# Refining a minibinder against an actinomycete ferredoxin

The starting design is a 77-residue minibinder that rests its second and third helices against a ferredoxin from Actinomycetes.

Target: MAWKVEIDPRQCIASGSCAAIAPDLFTVDGAHARPLKEHIEEDERALDAADLCPALAITVHDGEGGVIGPRP

Starting design: NINIIRRMIRSYRRMIKGMSALSIQITTGRGIINILNFWREMRAKGFMKDVSRKDVIRLLKEFVRDAREEVLKEMNQ

Predicted structure:
Amino acid sequence: MAWKVEIDPRQCIASGSCAAIAPDLFTVDGAHARPLKEHIEEDERALDAADLCPALAITVHDGEGGVIGPRP
Amino acid sequence: NINIIRRMIRSYRRMIKGMSALSIQITTGRGIINILNFWREMRAKGFMKDVSRKDVIRLLKEFVRDAREEVLKEMNQ
């Protein structure tokens, strides 16, 4: 089941942590980070990036639209 | 070994105390980047074979949790 990764550009501070955590899933191009692909295969690294985002700007949705990251 | 990463995290924990909320977030992000790059560099050189990515992520999650508590303290002052 494919997951969807979103980054809130208004909350993102372009820290670069997501690209450091999962460089094949995220990039930083100036003002903020963005996912390289919006829909990805299930990958715990996307959840790690959401969990570790200092600004909590990353949200991961499962294939049913439920929010699964950041985790509690 | 993993104790080096723990020491790096402890240094960042000391650094963020008393910072503004935005400064804590920036510094926390910098710490995550620096620690992951350090770990990757050491692994590439044949060191830290006993320290997995999962171990590093676990320690970084603990650090981020503590940093968020510090942000909340600064917001409540």

Binder helix 2 covers target Ala20, Ile21 and Pro54, while helix 3 lies over target Leu52 and brings positive charges to target Asp48 and Asp51. None of these binders has been made or tested; structures and binding effects alike are computed. Each variant is built from the best design so far, called the template.

## 1. I26V+I57T

Binder Ile26 grazes target Ile13, and binder Ile57 rests on target Asp48 and Leu52. The variant's predicted affinity seems about the same as the template's, so the template stays. Val26 still grazes its partner, while Thr57 keeps only target Asp48, suggesting that its contact with Leu52 is dispensable.

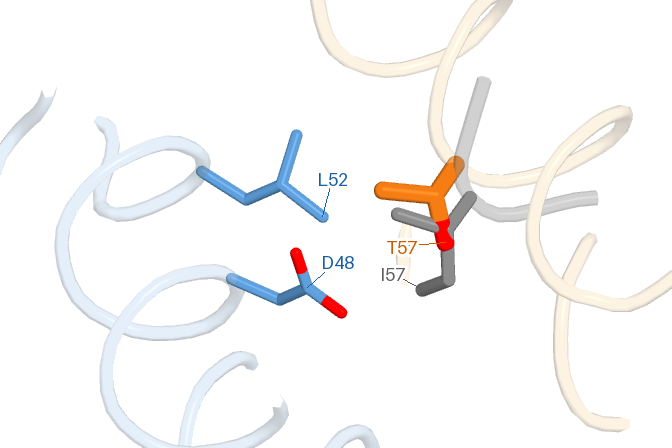
I57T beside target Asp48 and Leu52, with the old side chain gray, the new one orange and target residues blue. Each close-up shows one of several predicted models, with close polar atoms joined by dashes; the discussion ignores those that don't recur across predictions.

## 2. R53Y+K73R+E74I

Binder Arg53 forms a salt bridge with target Asp48, touches Arg45 and hydrogen-bonds to the Ile21 backbone; binder Lys73 and Glu74 make no steady contact. Predicted binding surpasses the template's, and all three replacements are carried forward. Tyr53 lies against target Asp48 and hydrogen-bonds to it, and binder Arg40 now bonds to the target's Ile21 backbone. These bonds may help, as may removing Glu74's negative charge.

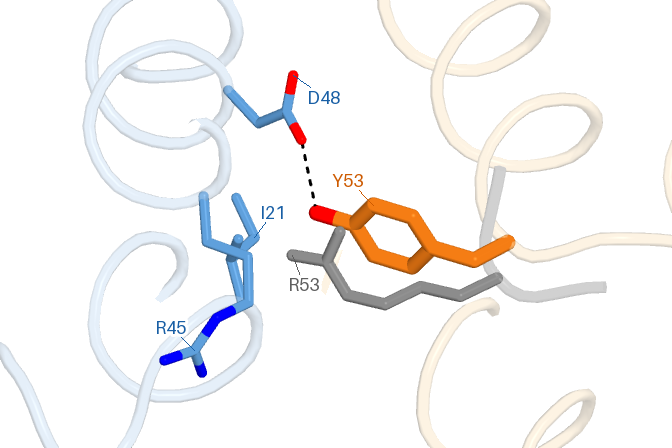
R53Y beside target Ile21, Arg45 and Asp48.

## 3. L22F+L36R+R68M

On the binder, Leu22 skims target Ile13, Leu36 covers target Ala20 and Ile21, and Arg68 hydrogen-bonds to the target backbone at Asp51 and Cys53. The variant is predicted to leave the binder far less able to bind. No reliable pose emerges; putting charge on a nonpolar patch and removing hydrogen-bond donors are both plausible causes.

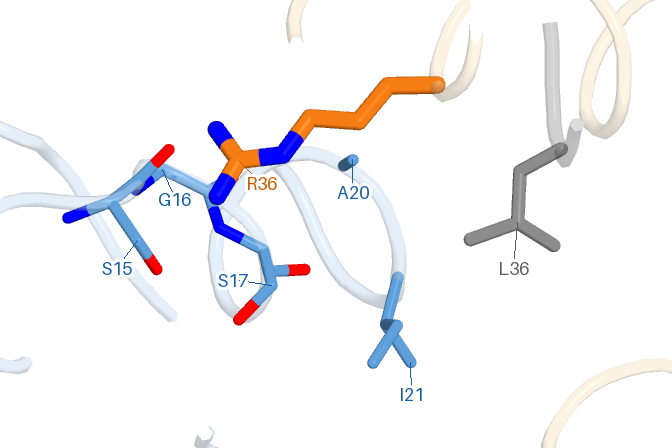
L36R, overlaid on the template's pose, near target Ala20 and Ile21.

## 4. T28Y+I33H+R68I

Binder Thr28 touches target Pro54, Ile33 covers target Gly16, Ser17 and Ala20, and Arg68 bonds to the target backbone. The variant loses much of its predicted affinity. Tyr28 still meets target Pro54, but His33 retains only target Ala20, and Ile68 touches target Leu56 without hydrogen bonding. Either loss could be responsible.

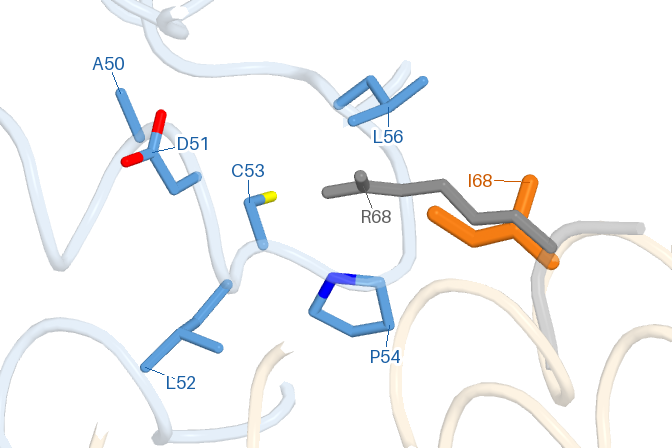
R68I beside target Asp51, Cys53 and Leu56.

## 5. I33T+Y53Q+K61E

Binder Ile33 covers the target's Gly16 patch, Tyr53 bonds to target Asp48, and Lys61 forms salt bridges with target Asp48 and Asp51. Relative to the template, the replacements greatly weaken the modelled association. The binder cannot be placed with confidence, though repulsion between Glu61 and the target's aspartates is a likely contributor.

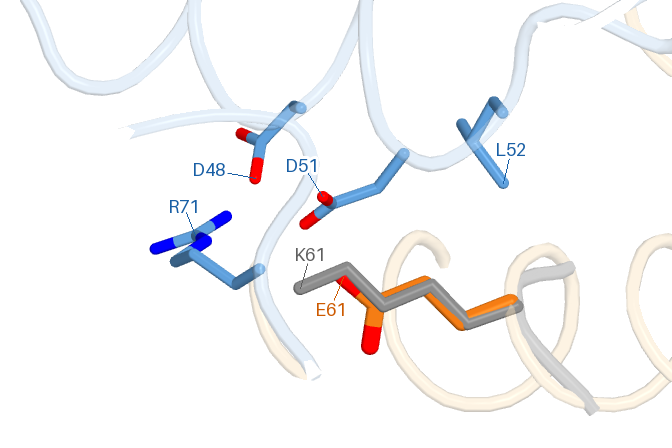
K61E, overlaid on the template's pose, near target Asp48 and Asp51.

## 6. R40A+K54G+K61Q

Binder Arg40 bonds to the target backbone at Ala20 and Ile21, Lys54 pairs with target Glu44, and Lys61 with target Asp48 and Asp51. Computed affinity appears far lower than the template's. The pose is again uncertain, but removing three positive charges probably reduces attraction to this acidic target.

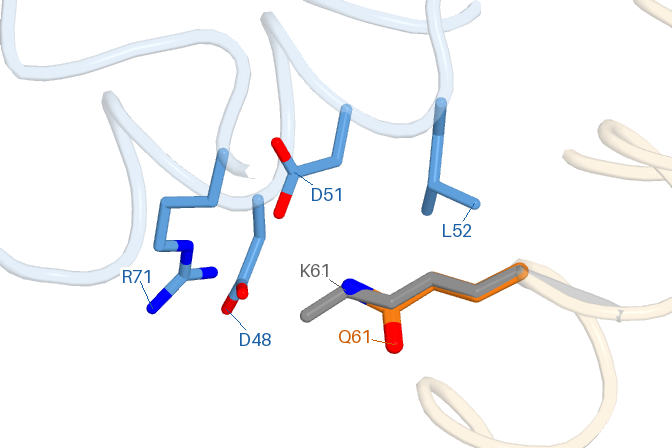
K61Q, overlaid on the template's pose, near target Asp48 and Asp51.

## 7. L36M+Y53E+R68W

Binder Leu36 covers target Ala20 and Ile21, while Tyr53 and Arg68 bond to target Asp48 and the target backbone, respectively. Predicted binding trails the template's. Met36 keeps only target Ile21, Glu53 leaves target Asp48, and Trp68 merely leans on target Leu56. The missing hydrogen bonds probably contribute.

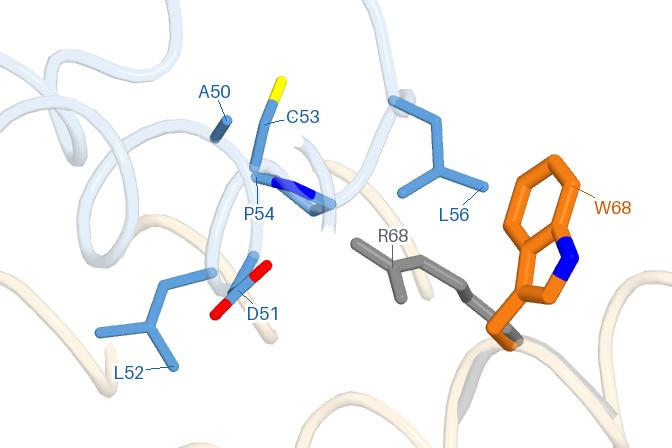
R68W beside target Asp51, Cys53 and Leu56.

## 8. I32F+I57V

Binder Ile32 sits against target Ser17 and Leu52, and Ile57 against target Asp48. The variant is expected to leave the binder much less able to bind. Phe32 adds target Ile21 and Val57 keeps its partner, but binder Gln25, Arg40 and Tyr53 each lose an interaction. The bulky ring may be displacing its neighbors, although its effect is not isolated.

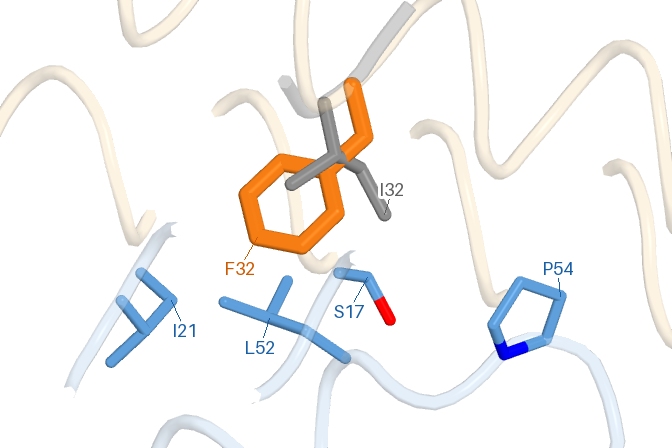
I32F beside target Ser17, Ile21 and Leu52.

## 9. Q25L+I26L+V71A

Binder Gln25 rests on target Pro54, Ile26 grazes target Ile13, and Val71 has no steady partner. The variant gains predicted affinity and becomes the template. Leu25 keeps target Pro54, and binder Leu26 and Leu22 settle onto target Ile13. Target Pro54 loses binder Thr28 but gains binder Val64 and a backbone hydrogen bond from Arg68. A closer nonpolar fit is the likely benefit.

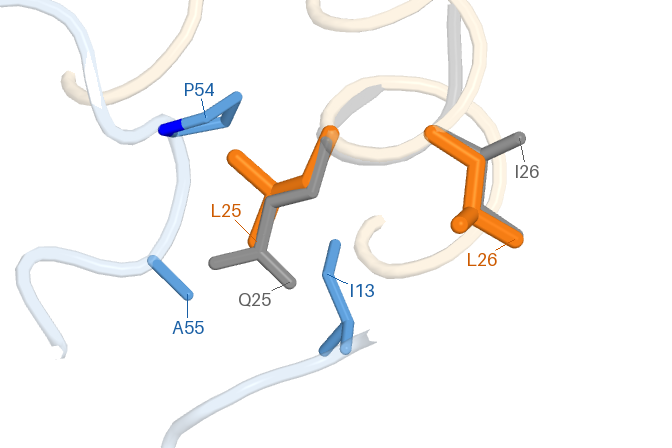
Q25L+I26L beside target Ile13, Pro54 and Ala55.

## 10. E62G+E69K

Neither binder Glu62 nor Glu69 steadily touches the target. The replacements strengthen the predicted association, and both join the template. No new contact explains this. Raising the binder's net charge by three may improve long-range attraction to the acidic ferredoxin.

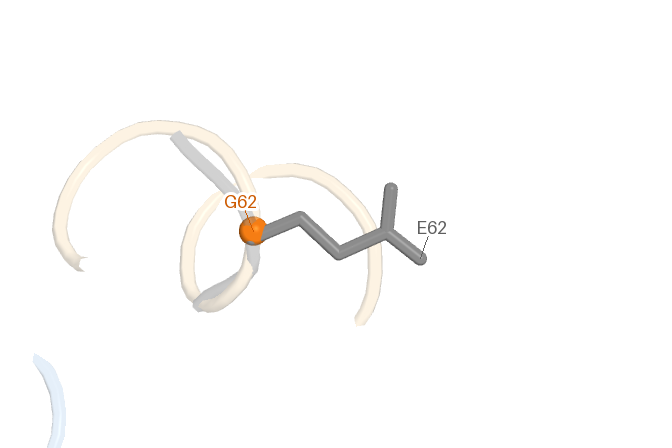
E62G, with no target residue near enough to draw.

## 11. L25I+R40L+V64R

Binder Leu25 touches target Pro54, Arg40 bonds to the target backbone, and Val64 covers target Leu52 and Pro54. Predicted affinity seems far below the template's. Ile25 adds target Ile13, but Leu40 loses contact. Arg64 bonds to the target's Asp51 backbone while binder Arg68 loses its bonds to target Asp51 and Cys53, suggesting that the arginines compete.

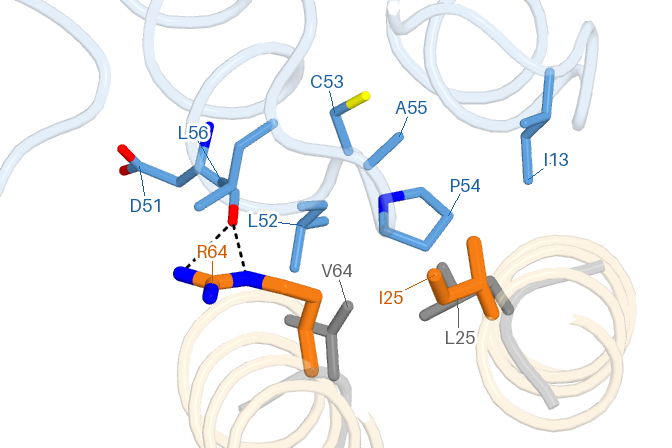
V64R+L25I beside target Ile13, Asp51 and Pro54.

## 12. L25F+R40I+I57R

Binder Leu25, Arg40 and Ile57 meet the target at Pro54, the Ala20–Ile21 backbone and Asp48, respectively. Modelled binding falls far behind the template's. Phe25 adds target Ile13 and Arg57 forms salt bridges with target Glu44 and Asp48, but binder Ile40, Leu36 and Leu60 lose their hold. The new pairs apparently cannot offset those losses.

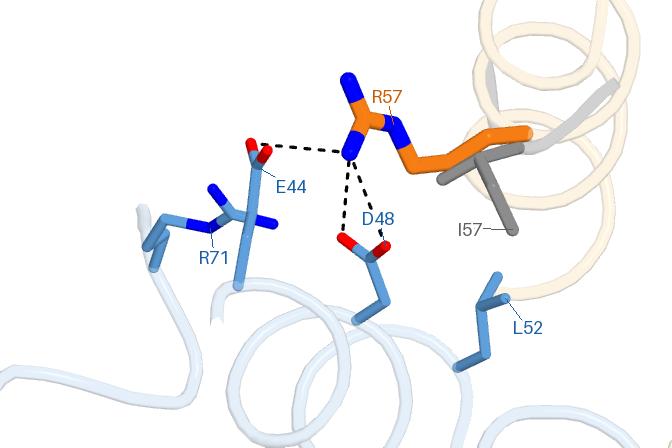
I57R beside target Glu44, Asp48 and Arg71.

## 13. N1M+L25Q+Y53R

Binder Asn1 has no steady partner, Leu25 touches target Pro54, and Tyr53 bonds to target Asp48. The variant is predicted to leave the binder less able to bind. Arg53 regains its salt bridge and Gln25 adds target Ile13 and Ala55, yet binder Arg40 and Arg68 each lose a backbone hydrogen bond, which may matter more.

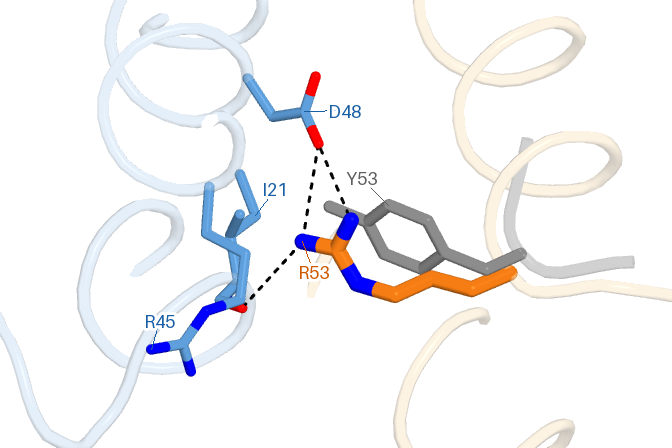
Y53R beside target Ile21, Arg45 and Asp48.

## 14. L25Q+I74E

Binder Leu25 lies on target Pro54, whereas Ile74 makes no lasting contact. The variant loses predicted affinity sharply. Gln25 touches target Pro54 and Ala55, but binder Leu22 leaves target Ile13, and Pro54 loses binder Val64 and its bond from Arg68. A looser fit and added negative charge may both contribute.

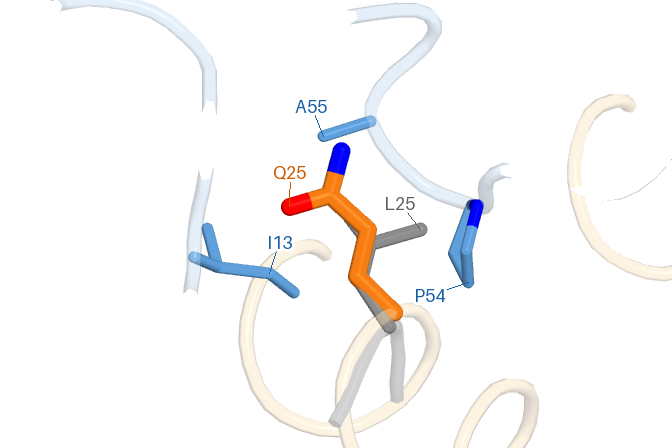
L25Q beside target Ile13, Pro54 and Ala55.

## 15. I32V+R40K+L60K

Binder Ile32 and Leu60 both touch target Leu52, and Arg40 bonds to the target backbone. Relative to the template, the replacements severely weaken the computed association. Val32 and Lys60 keep their partners, but Lys40 only brushes target Ala20. Lysine probably cannot reproduce arginine's two bonds at position 40, and at 60 it puts charge against a nonpolar surface.

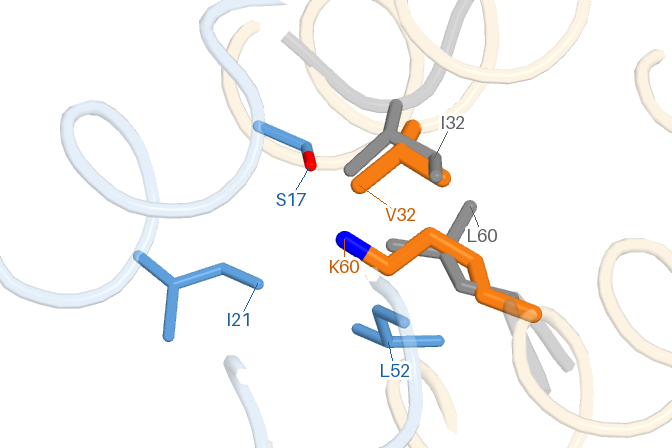
I32V+L60K beside target Ser17, Ile21 and Leu52.

## 16. I33Q+R68E

Binder Ile33 covers target Gly16 and Ala20, and Arg68 bonds to the target backbone at Asp51, Cys53 and Pro54. Predicted affinity appears much lower than the template's. Gln33 gains a bond to the target's Ser15 backbone, but Glu68 hardly makes contact. Glutamate cannot donate hydrogen bonds to carbonyls, a likely source of the loss.

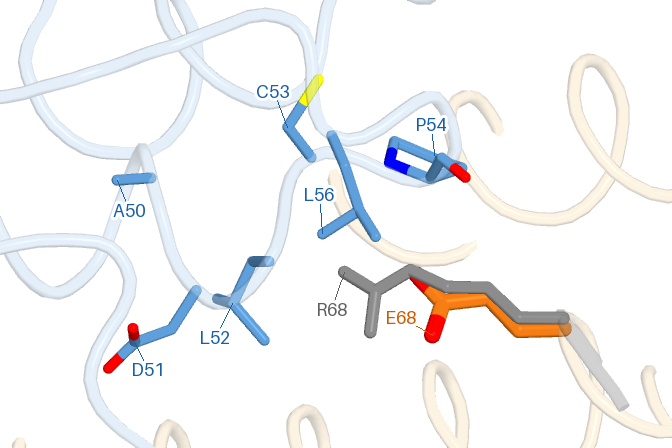
R68E beside target Asp51, Cys53 and Pro54.

## 17. R40L+Y53F+K54N

Binder Arg40 bonds to the target backbone, Tyr53 bonds to target Asp48, and Lys54 now just grazes target Glu44. Computed binding trails the template's by a wide margin. Leu40 and Asn54 make no steady contact, and Phe53, lacking the hydroxyl, only skims the surface. Lost hydrogen bonds at positions 40 and 53 are the probable cause.

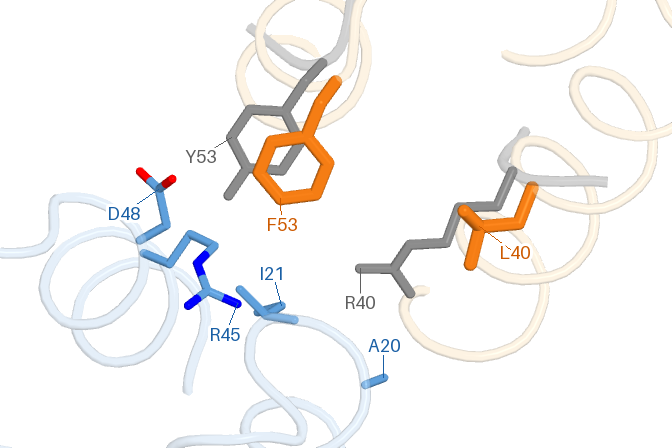
Y53F+R40L beside target Ala20, Ile21 and Asp48.

## 18. L26I+R40K+V64R

Binder Leu26 rests on target Ile13, Arg40 bonds to target Ala20 and Ile21, and Val64 covers target Leu52 and Pro54. The variant is expected to leave the binder far less able to bind. Ile26 loosens, Lys40 bonds only to target Ala20, and Arg64 again bonds to target Asp51 as binder Arg68 loses two bonds, supporting the idea of competition.

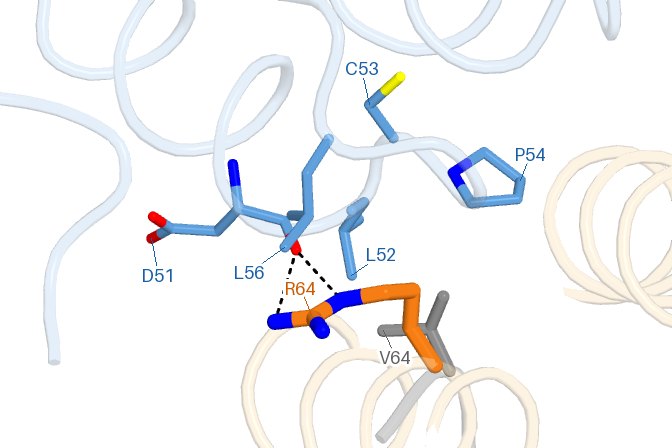
V64R beside target Asp51, Leu52 and Pro54.

## What this target wants from a binder

The best design is variant 10, which carries Q25L+I26L+R53Y+E62G+E69K+V71A+K73R+E74I. Its interface is modelled with confidence, and it is predicted to bind far better than the start.

Final design: NINIIRRMIRSYRRMIKGMSALSILLTTGRGIINILNFWREMRAKGFMKDVSYKDVIRLLKGFVRDARKEALRIMNQ

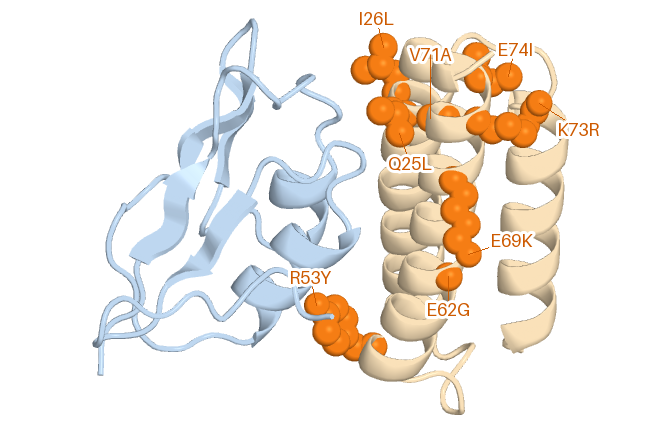
The final complex, with the target pale blue, the binder pale orange and side chains that differ from the start as orange spheres.

The predictions favor a nonpolar center flanked by hydrogen-bond donors, although every replacement came in a group, so individual roles are inferred. Binder leucines 22, 25 and 26 cover target Ile13 and Pro54, and aliphatic side chains at binder positions 32, 33, 36, 60 and 64 fit around target Ala20, Ile21 and Leu52. Binder arginines 40 and 68 hold the target backbone, while Tyr53 and Lys61 engage target Asp48 and Asp51. Fewer acidic residues elsewhere on the binder also seem helpful.

The predictions disfavor variants that replace either of those arginines, even with lysine at 40, or that remove the positive charge at 61. They also argue against a bulky ring at 32, charge at 36 or 60, and a competing arginine at 64.